The starting design is a nanobody modelled against a carrier domain-containing protein from Actinomycetes.

Target: MSTAPADVEQTIREFLTRVEKLPEALTPDLPLYADGIGLDSLETAELSAILEDDHGTDPFQGDELPQTVGDILSFYAA

Starting binder: QVQLQESGGGLVQAGGSLRLSCAASGSTLSTYSVGWYRQAPGKEREFVAGILWNGRTHYADSVKGRFTISRDNDTVYLQMNSLKPEDTAVYYCAARQFGRGRGYLGPLYWGQGTQVTVSS

The predicted pose of the binder on its target:
């Protein structure tokens, strides 16, 4: 059930590559939205669905939205 | 290459309703993520609403409760109720096919836009 952080990071990396928003360094502190990677709402929803498909749970369904790459990684590390 | 065509735009009084449609030539939208975006003069294009390949929907805060996105077979709709002058913009649909295990992401396709004008 638990998912290794490297597997989740790879999913994020592949997605960001697909939408042409992969930064030079994908670090945990990197913001997901306008102040960082720049995901829009459709891209965020697509990433949410891909993470659920690949890793079984969706960090974007909770009351608090992930704000950084690290927030997503930490969600799966628990 | 997929071509998208929006329809349903027009002039409407504040408080009125319009229903936009987005259809693809040569393909269905049933396996696509589809988003509606709008751009008012002098402003950046902004997200309005989206429906994913799996049926999940998302809305910008400014339209929640007033707009509804839906899919019926091969067509994606945006029902716009309680329209305000601030909703005046060219509305674009954009679509992207996602496929896990099929290879890479398809390109993002854009429609030509349909004008929505809400008069006070």
């Amino acid at each position: 059930m638990s998912t290794a952080p490297a597997d989740v990071e790879q999913t994020i990396r592949e997605f960001l590559t697909r939408v042409e928003k992969l930064p030079e360094a994908l670090t945990p502190d990197l913001p997901l939205y306008a102040d960082g990677i720049g995901l829009d709402s459709l891209e965020t929803a697509e990433l949410s669905a891909i993470l659920e498909d690949d890793h079984g749970t969706d960090p974007f369904q909770g009351d608090e939205l992930p704000q950084t790459v690290g927030d997503i990684l930490s969600f799966y590390a628990a | 290459q997929v071509q998208l065509q929006e329809s349903g735009g027009g002039l409407v009084q504040a408080g009125g309703s319009l229903r936009l449609s987005c259809a693809a030539s040569g393909s269905t939208l049933s396996t696509y993520s589809v988003g509606w975006y709008r751009q008012a003069p002098g402003k950046e294009r902004e997200f309005v609403a989206g429906i994913l390949w799996n049926g999940r929907t998302h809305y910008a805060d400014s339209v929640k409760g007033r707009f509804t996105i839906s899919r019926d077979n091969d067509t994606v709709y945006l029902q716009m109720n309680s329209l305000k002058p601030e909703d005046t913009a060219v509305y674009y649909c954009a679509a992207r096919q996602f496929g896990r295990g099929r290879g890479y992401l398809g390109p993002l396709y854009w429609g030509q836009g349909t004008q929505v004008t809400v008069s006070s």

All structures here are computed, so every effect on binding is a prediction rather than a measurement. Numbering runs sequentially along each chain, without an antibody scheme.

The binder sits mainly against helices. The target's E46 takes a hydrogen bond from S33 in CDR1 and a salt bridge from R96 in CDR3. Framework Y37 and F47 meet the target's D40, S41 and L42, CDR2 covers its A45 and A49, and CDR3 reaches its R18 and I50. Each round swaps binder residues in the reference, the best design so far.

## Round 1: R100F

Is R100F an upgrade?

Prediction: No, more of a sidegrade, so the reference stays. Neither arginine nor phenylalanine holds a steady target contact at this CDR3 position.

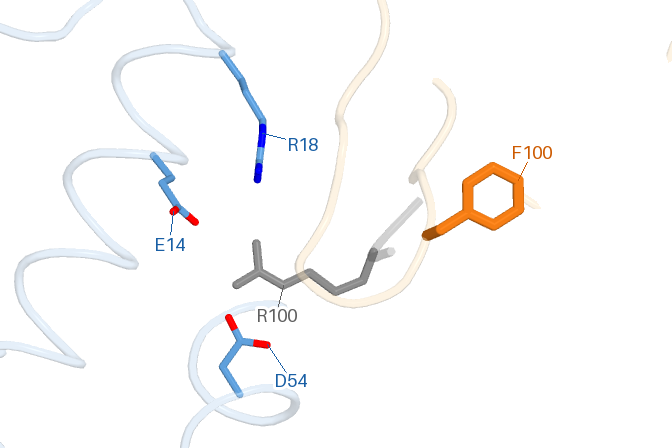
R100F near target E14, R18 and D54, with the old side chain gray, the new one orange and target residues blue. These views use one predicted model apiece and draw its polar contacts as dashes; the text goes by what most predictions agree on, which may be fewer bonds.

## Round 2: F98R and L105D

What is the expected affinity change for F98R with L105D?

Prediction: None to speak of, and neither is kept. In CDR3, R98 trades packing on target E46 and I50 for a salt bridge to D53, while D105 bridges to target R18. Lost packing and R98's proximity to the like-charged R18 may cancel the gains.

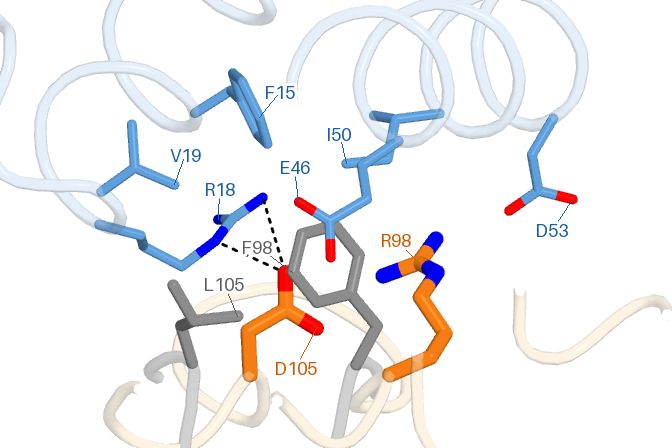
F98R and L105D with target R18, E46, I50 and D53.

## Round 3: F98Y and R102Y

Do F98Y and R102Y affect how the binder binds?

Prediction: They seem to: binding improves, and both enter the reference. Y98 leaves target E46 but still packs on I50, and its hydroxyl allows a hydrogen bond to D53. Position 102, previously free, makes a backbone hydrogen bond to target R18. Nearby Y104 gains target E14, I50 and D54. Neither swap can be credited alone.

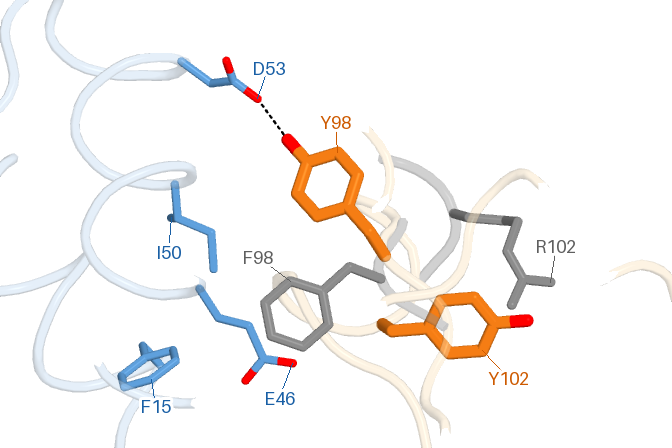
F98Y and R102Y with target E46, I50 and D53.

## Round 4: L52I

Would dropping L52I mean missing a better binder?

Prediction: No, it binds about the same, so leucine stays. This CDR2 leucine packs on target A45 and E46; the similarly sized isoleucine keeps only A45, apparently at little cost.

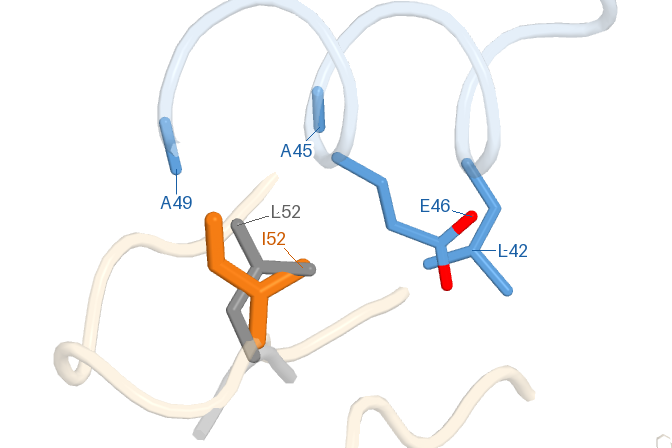
L52I beside target A45 and E46.

## Round 5: H58I

Is H58I an upgrade?

Prediction: Yes, and it joins the reference. Both residues pack from CDR2 onto target A45, whose methyl group may prefer a nonpolar partner. The binder's R56 also gains a hydrogen bond to target S48.

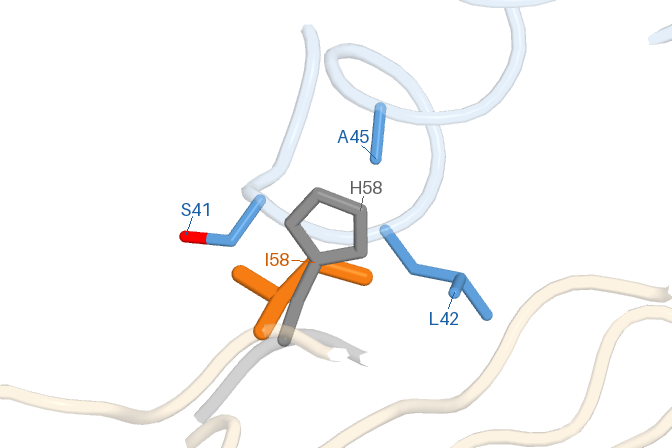
H58I with target S41, L42 and A45.

## Round 6: Y98F and G101P

How is affinity expected to change with Y98F and G101P?

Prediction: A large decrease, with no reliable bound arrangement. Y98 packs on target I50 in the reference, while G101 has no steady contact. The starting design tolerates F98, so proline's rigidity in CDR3 is a suspect, though unproven.

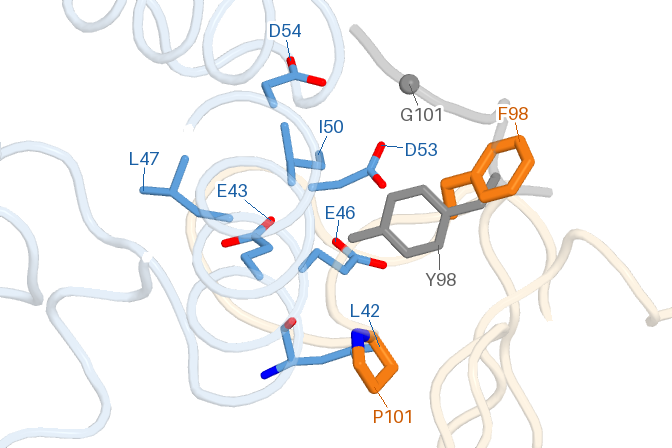
Y98F and G101P laid onto the earlier pose, near target E46, I50 and D53.

## Round 7: Q97F and G101L

Do Q97F and G101L alter binding?

Prediction: They seem to: binding weakens sharply, and the binder finds no convincing placement. Neither original residue steadily touches the target, so contacts offer no explanation. The bulkier side chains might reshape CDR3.

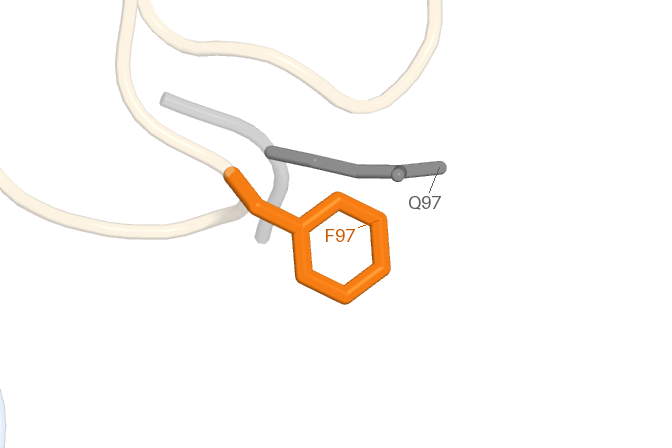
Q97F laid onto the earlier pose, with no target residue close enough to draw.

## Round 8: L52M

Would skipping L52M mean missing a better binder?

Prediction: No, skip it; binding declines. Methionine still packs on target A45 and E46, and binder F47, I58 and L105 gain contacts. However, S33 loses its packing on target E46, and R56 loses target S48 and D58. The longer side chain may displace its neighbours.

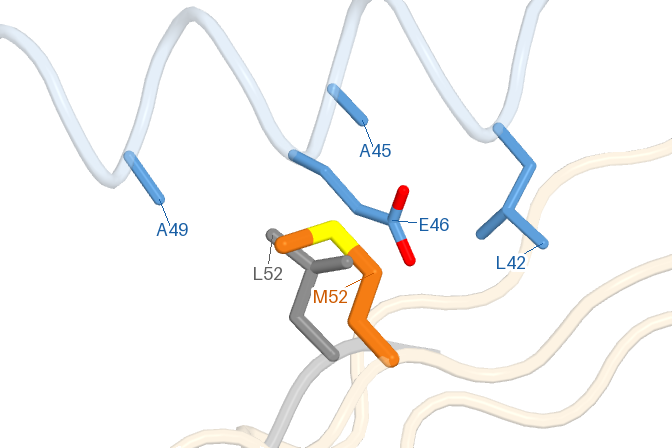
L52M beside target A45, E46 and A49.

## Round 9: L52Y and Y98T

Is L52Y with Y98T an upgrade?

Prediction: No, a large downgrade, without a dependable docked structure. Tyrosine may crowd leucine's place against target A45 and E46, while threonine may fall short of target I50. Either could be responsible.

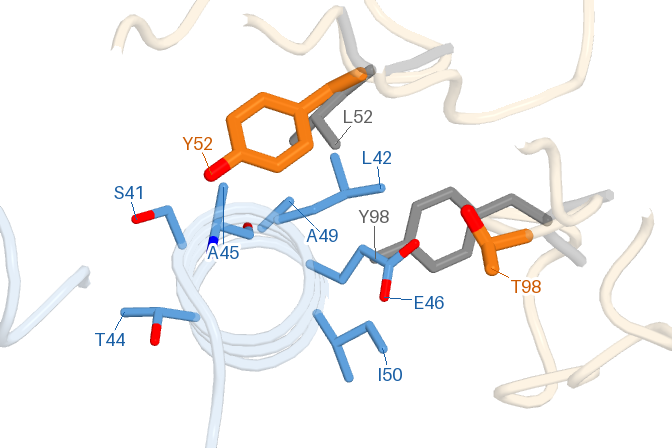
L52Y and Y98T laid onto the earlier pose, near target A45, E46 and I50.

## Round 10: G101E and G103L

What affinity change is expected from G101E with G103L?

Prediction: An increase, and both are carried forward. L103 replaces glycine's backbone hydrogen bond to target R18 with packing, plausible given arginine's long hydrocarbon stem. E101, like glycine, has no steady contact. Elsewhere, binder R96 gains target V19, and Y104 packs on and hydrogen-bonds to target T11.

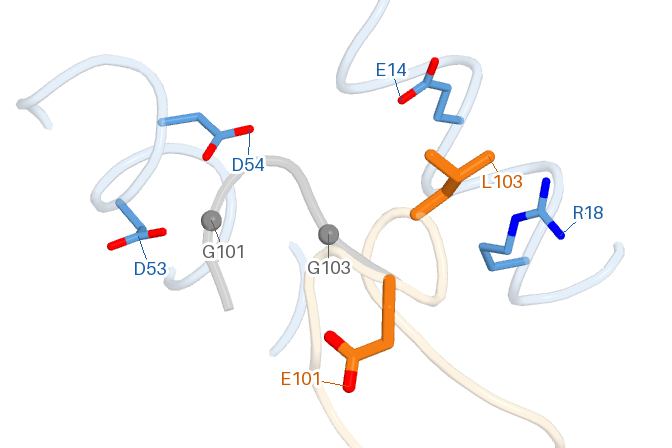
G101E and G103L with target E14, R18 and D54.

## Round 11: G50I and L105F

Do G50I and L105F affect binding?

Prediction: They seem to: binding weakens greatly. Position 50 in CDR2 only grazes target L42 either way. F105 keeps leucine's packing on target F15 and E46 and adds R18. Yet binder S33 and Y37 lose their hydrogen bonds to target E46 and D40, suggesting that added bulk unseats the binder.

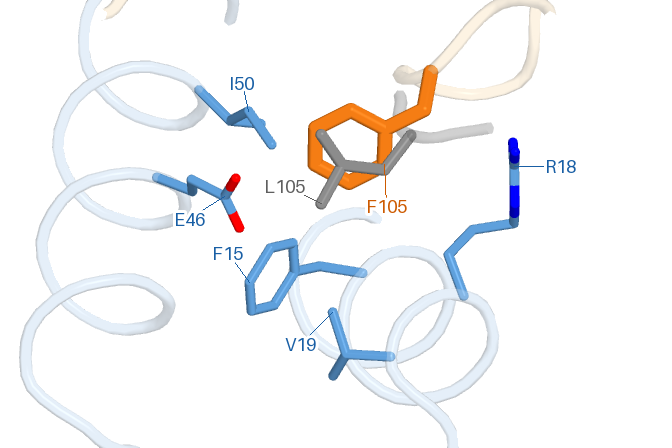
L105F with target F15, R18 and E46.

## Round 12: Y102Q and Y104D

Would leaving out Y102Q with Y104D mean missing a better binder?

Prediction: No, leave them out; binding declines. Q102 loses a faint touch on target R18. Y104 packs on target T11, E14, I50 and D54, with hydrogen bonds to T11 and D54. Aspartate trades all this for packing and a salt bridge with R18, close to the like-charged E14, probably a poor exchange.

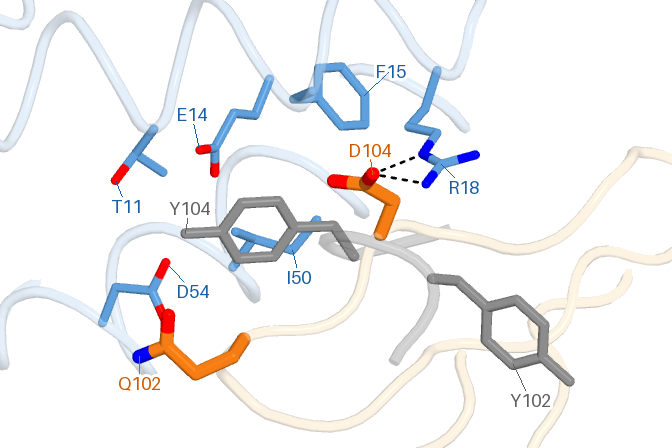
Y102Q and Y104D with target T11, E14, R18 and D54.

## Round 13: E101G

Is reverting with E101G an upgrade?

Prediction: No, a downgrade. Neither residue steadily contacts the target, but binder R100 loses its salt bridge to target D54, and Y104 loses target T11. This single swap suggests that glutamate helps indirectly, perhaps by shaping CDR3.

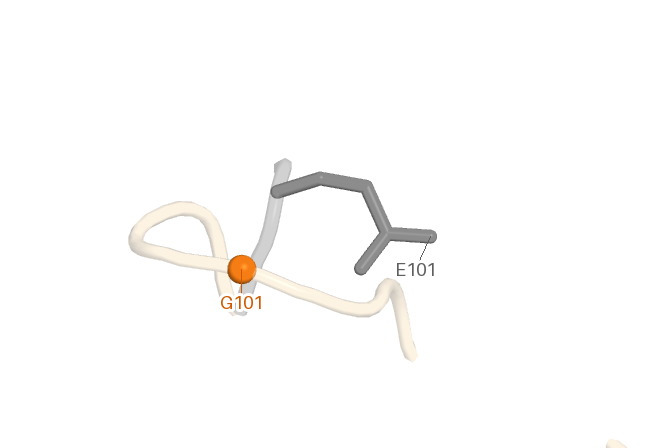
E101G, with no target residue close enough to draw.

## Round 14: N54K and Y104L

What should N54K with Y104L do to affinity?

Prediction: A decrease. In CDR2, N54 only brushes target A49, whereas lysine forms a salt bridge to D53. But L104 packs only on target R18, and binder Y98 loses its hydrogen bond to D53. As in round 12, losing the broad contacts of Y104 probably outweighs a new charge pair.

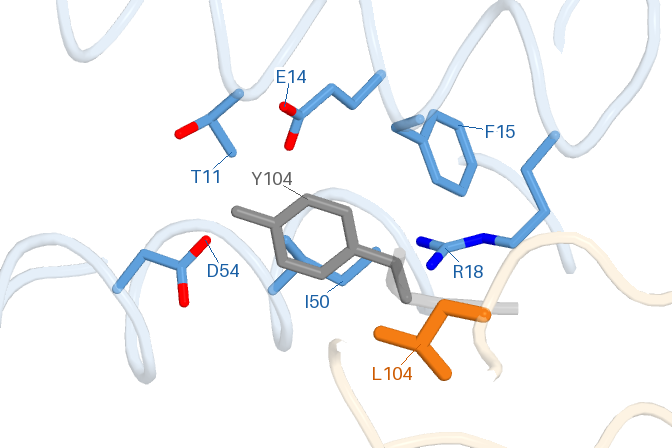
Y104L with target T11, E14, R18 and I50.

## Round 15: G50N and L52F

Do G50N and L52F change binding?

Prediction: They seem to: binding weakens considerably. N50 now packs on target L42, and F52 adds target A49 to A45 and E46. As in round 11, though, binder S33 and Y37 lose their hydrogen bonds. Both rounds replace G50, hinting that this spot needs to stay small, though neither isolates it.

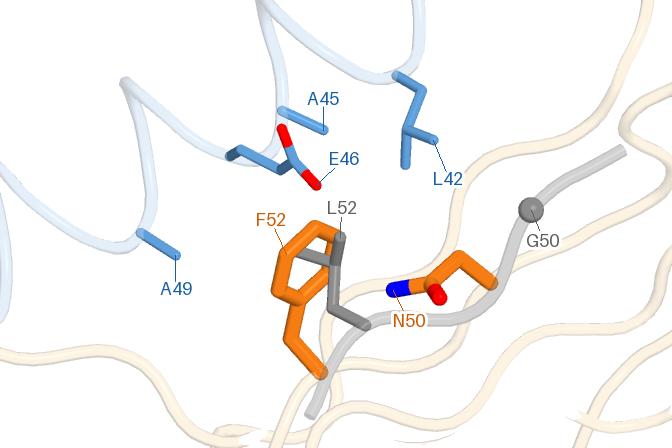
G50N and L52F with target L42, A45, E46 and A49.

## Round 16: W53I and Y102F

Would dropping W53I with Y102F mean missing a better binder?

Prediction: No, drop them; binding declines steeply. The broad ring of W53 in CDR2 covers target E46, A49 and I50, and isoleucine holds none of them, the likelier cause. F102 also loses its light touch on target R18, and binder Y104 loses target T11 and E14.

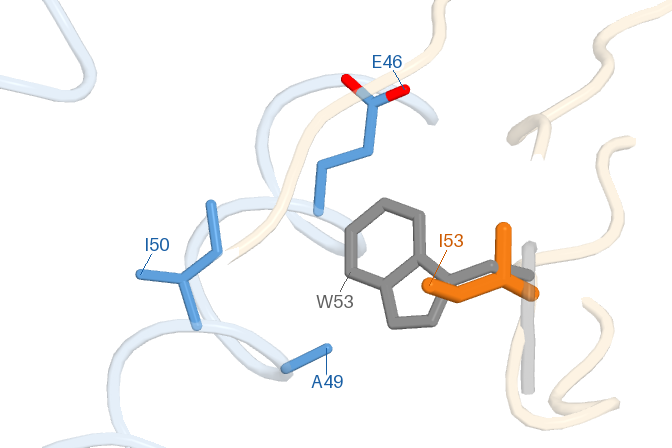
W53I beside target E46, A49 and I50.

## Round 17: L52D and R96L

Is L52D with R96L an upgrade?

Prediction: No, a severe downgrade, with no trustworthy complex. Leucine cannot make the salt bridges that R96 forms with target E43 and E46, and aspartate puts negative charge where L52 packs on E46. Both plausibly clash with the needs of this acidic patch.

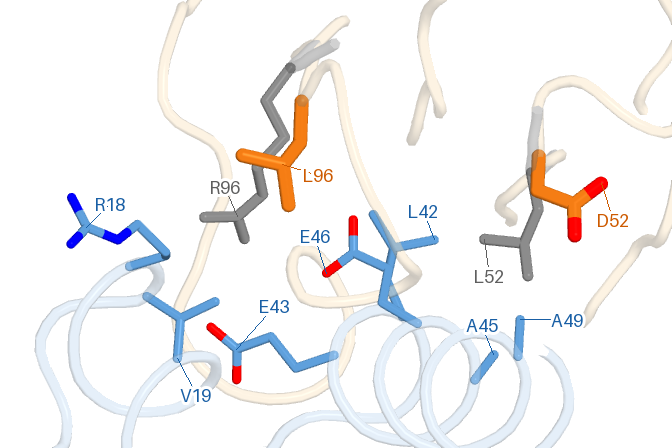
L52D and R96L laid onto the earlier pose, near target E43, A45 and E46.

## Round 18: E101I and P107R

What is the expected affinity change for E101I with P107R?

Prediction: A large decrease, and the binding position becomes uncertain. Neither original CDR3 residue has a steady target contact, so the interface doesn't explain it. An altered loop shape is possible.

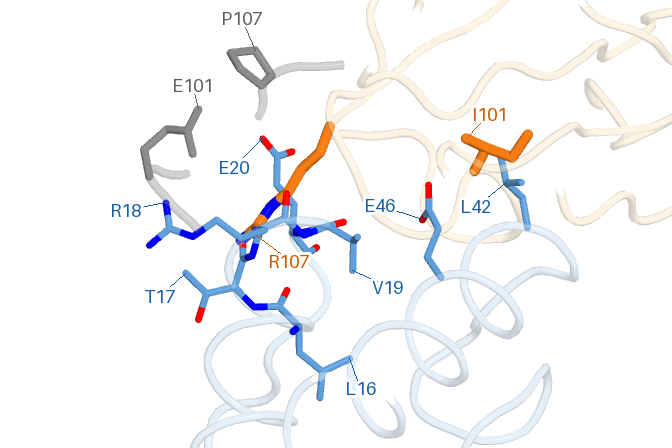
E101I and P107R laid onto the earlier pose, near target R18, V19 and E20.

## What this target wants

The best design comes from round 10 and carries H58I, F98Y, G101E, R102Y and G103L. It is predicted to bind far better than the start, with moderate confidence in the modelled interface.

Final binder: QVQLQESGGGLVQAGGSLRLSCAASGSTLSTYSVGWYRQAPGKEREFVAGILWNGRTIYADSVKGRFTISRDNDTVYLQMNSLKPEDTAVYYCAARQYGREYLYLGPLYWGQGTQVTVSS

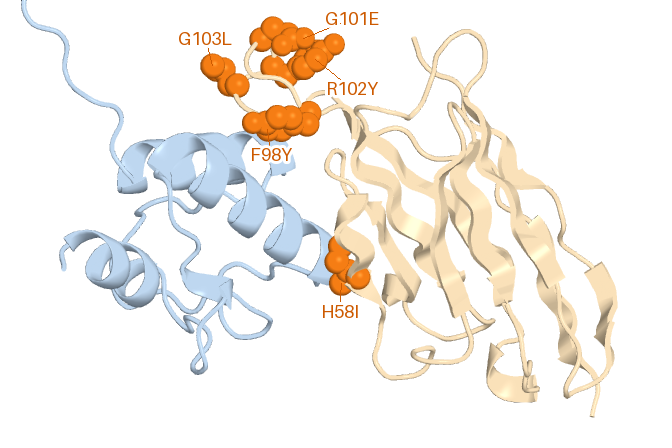
The final complex, with the target pale blue, the binder pale orange and changed side chains as orange spheres.

The predictions favor surrounding target E46 with a small hydrogen-bonding S33, a positive R96 and packing from W53 and L105, while Y37 and F47 hold the target's D40 to L42 stretch. Over target A45, they favor branched nonpolar residues: leucine or isoleucine at binder position 52 and isoleucine at 58.

In CDR3, they favor tyrosines at 98 and 104, which can hydrogen-bond to target D53 and D54, with Y104 also packing broadly. R100 pairs with those same aspartates, L103 rests on target R18, and E101 appears to support the loop.

They disfavor methionine at 52 and glycine at 101. Paired swaps also caution against enlarging G50, putting aromatics or acid at 52, placing nonpolar residues at 101, and replacing W53, R96 or Y104. Extra contacts and salt bridges bring no predicted benefit in the rounds where they come at the cost of these anchors.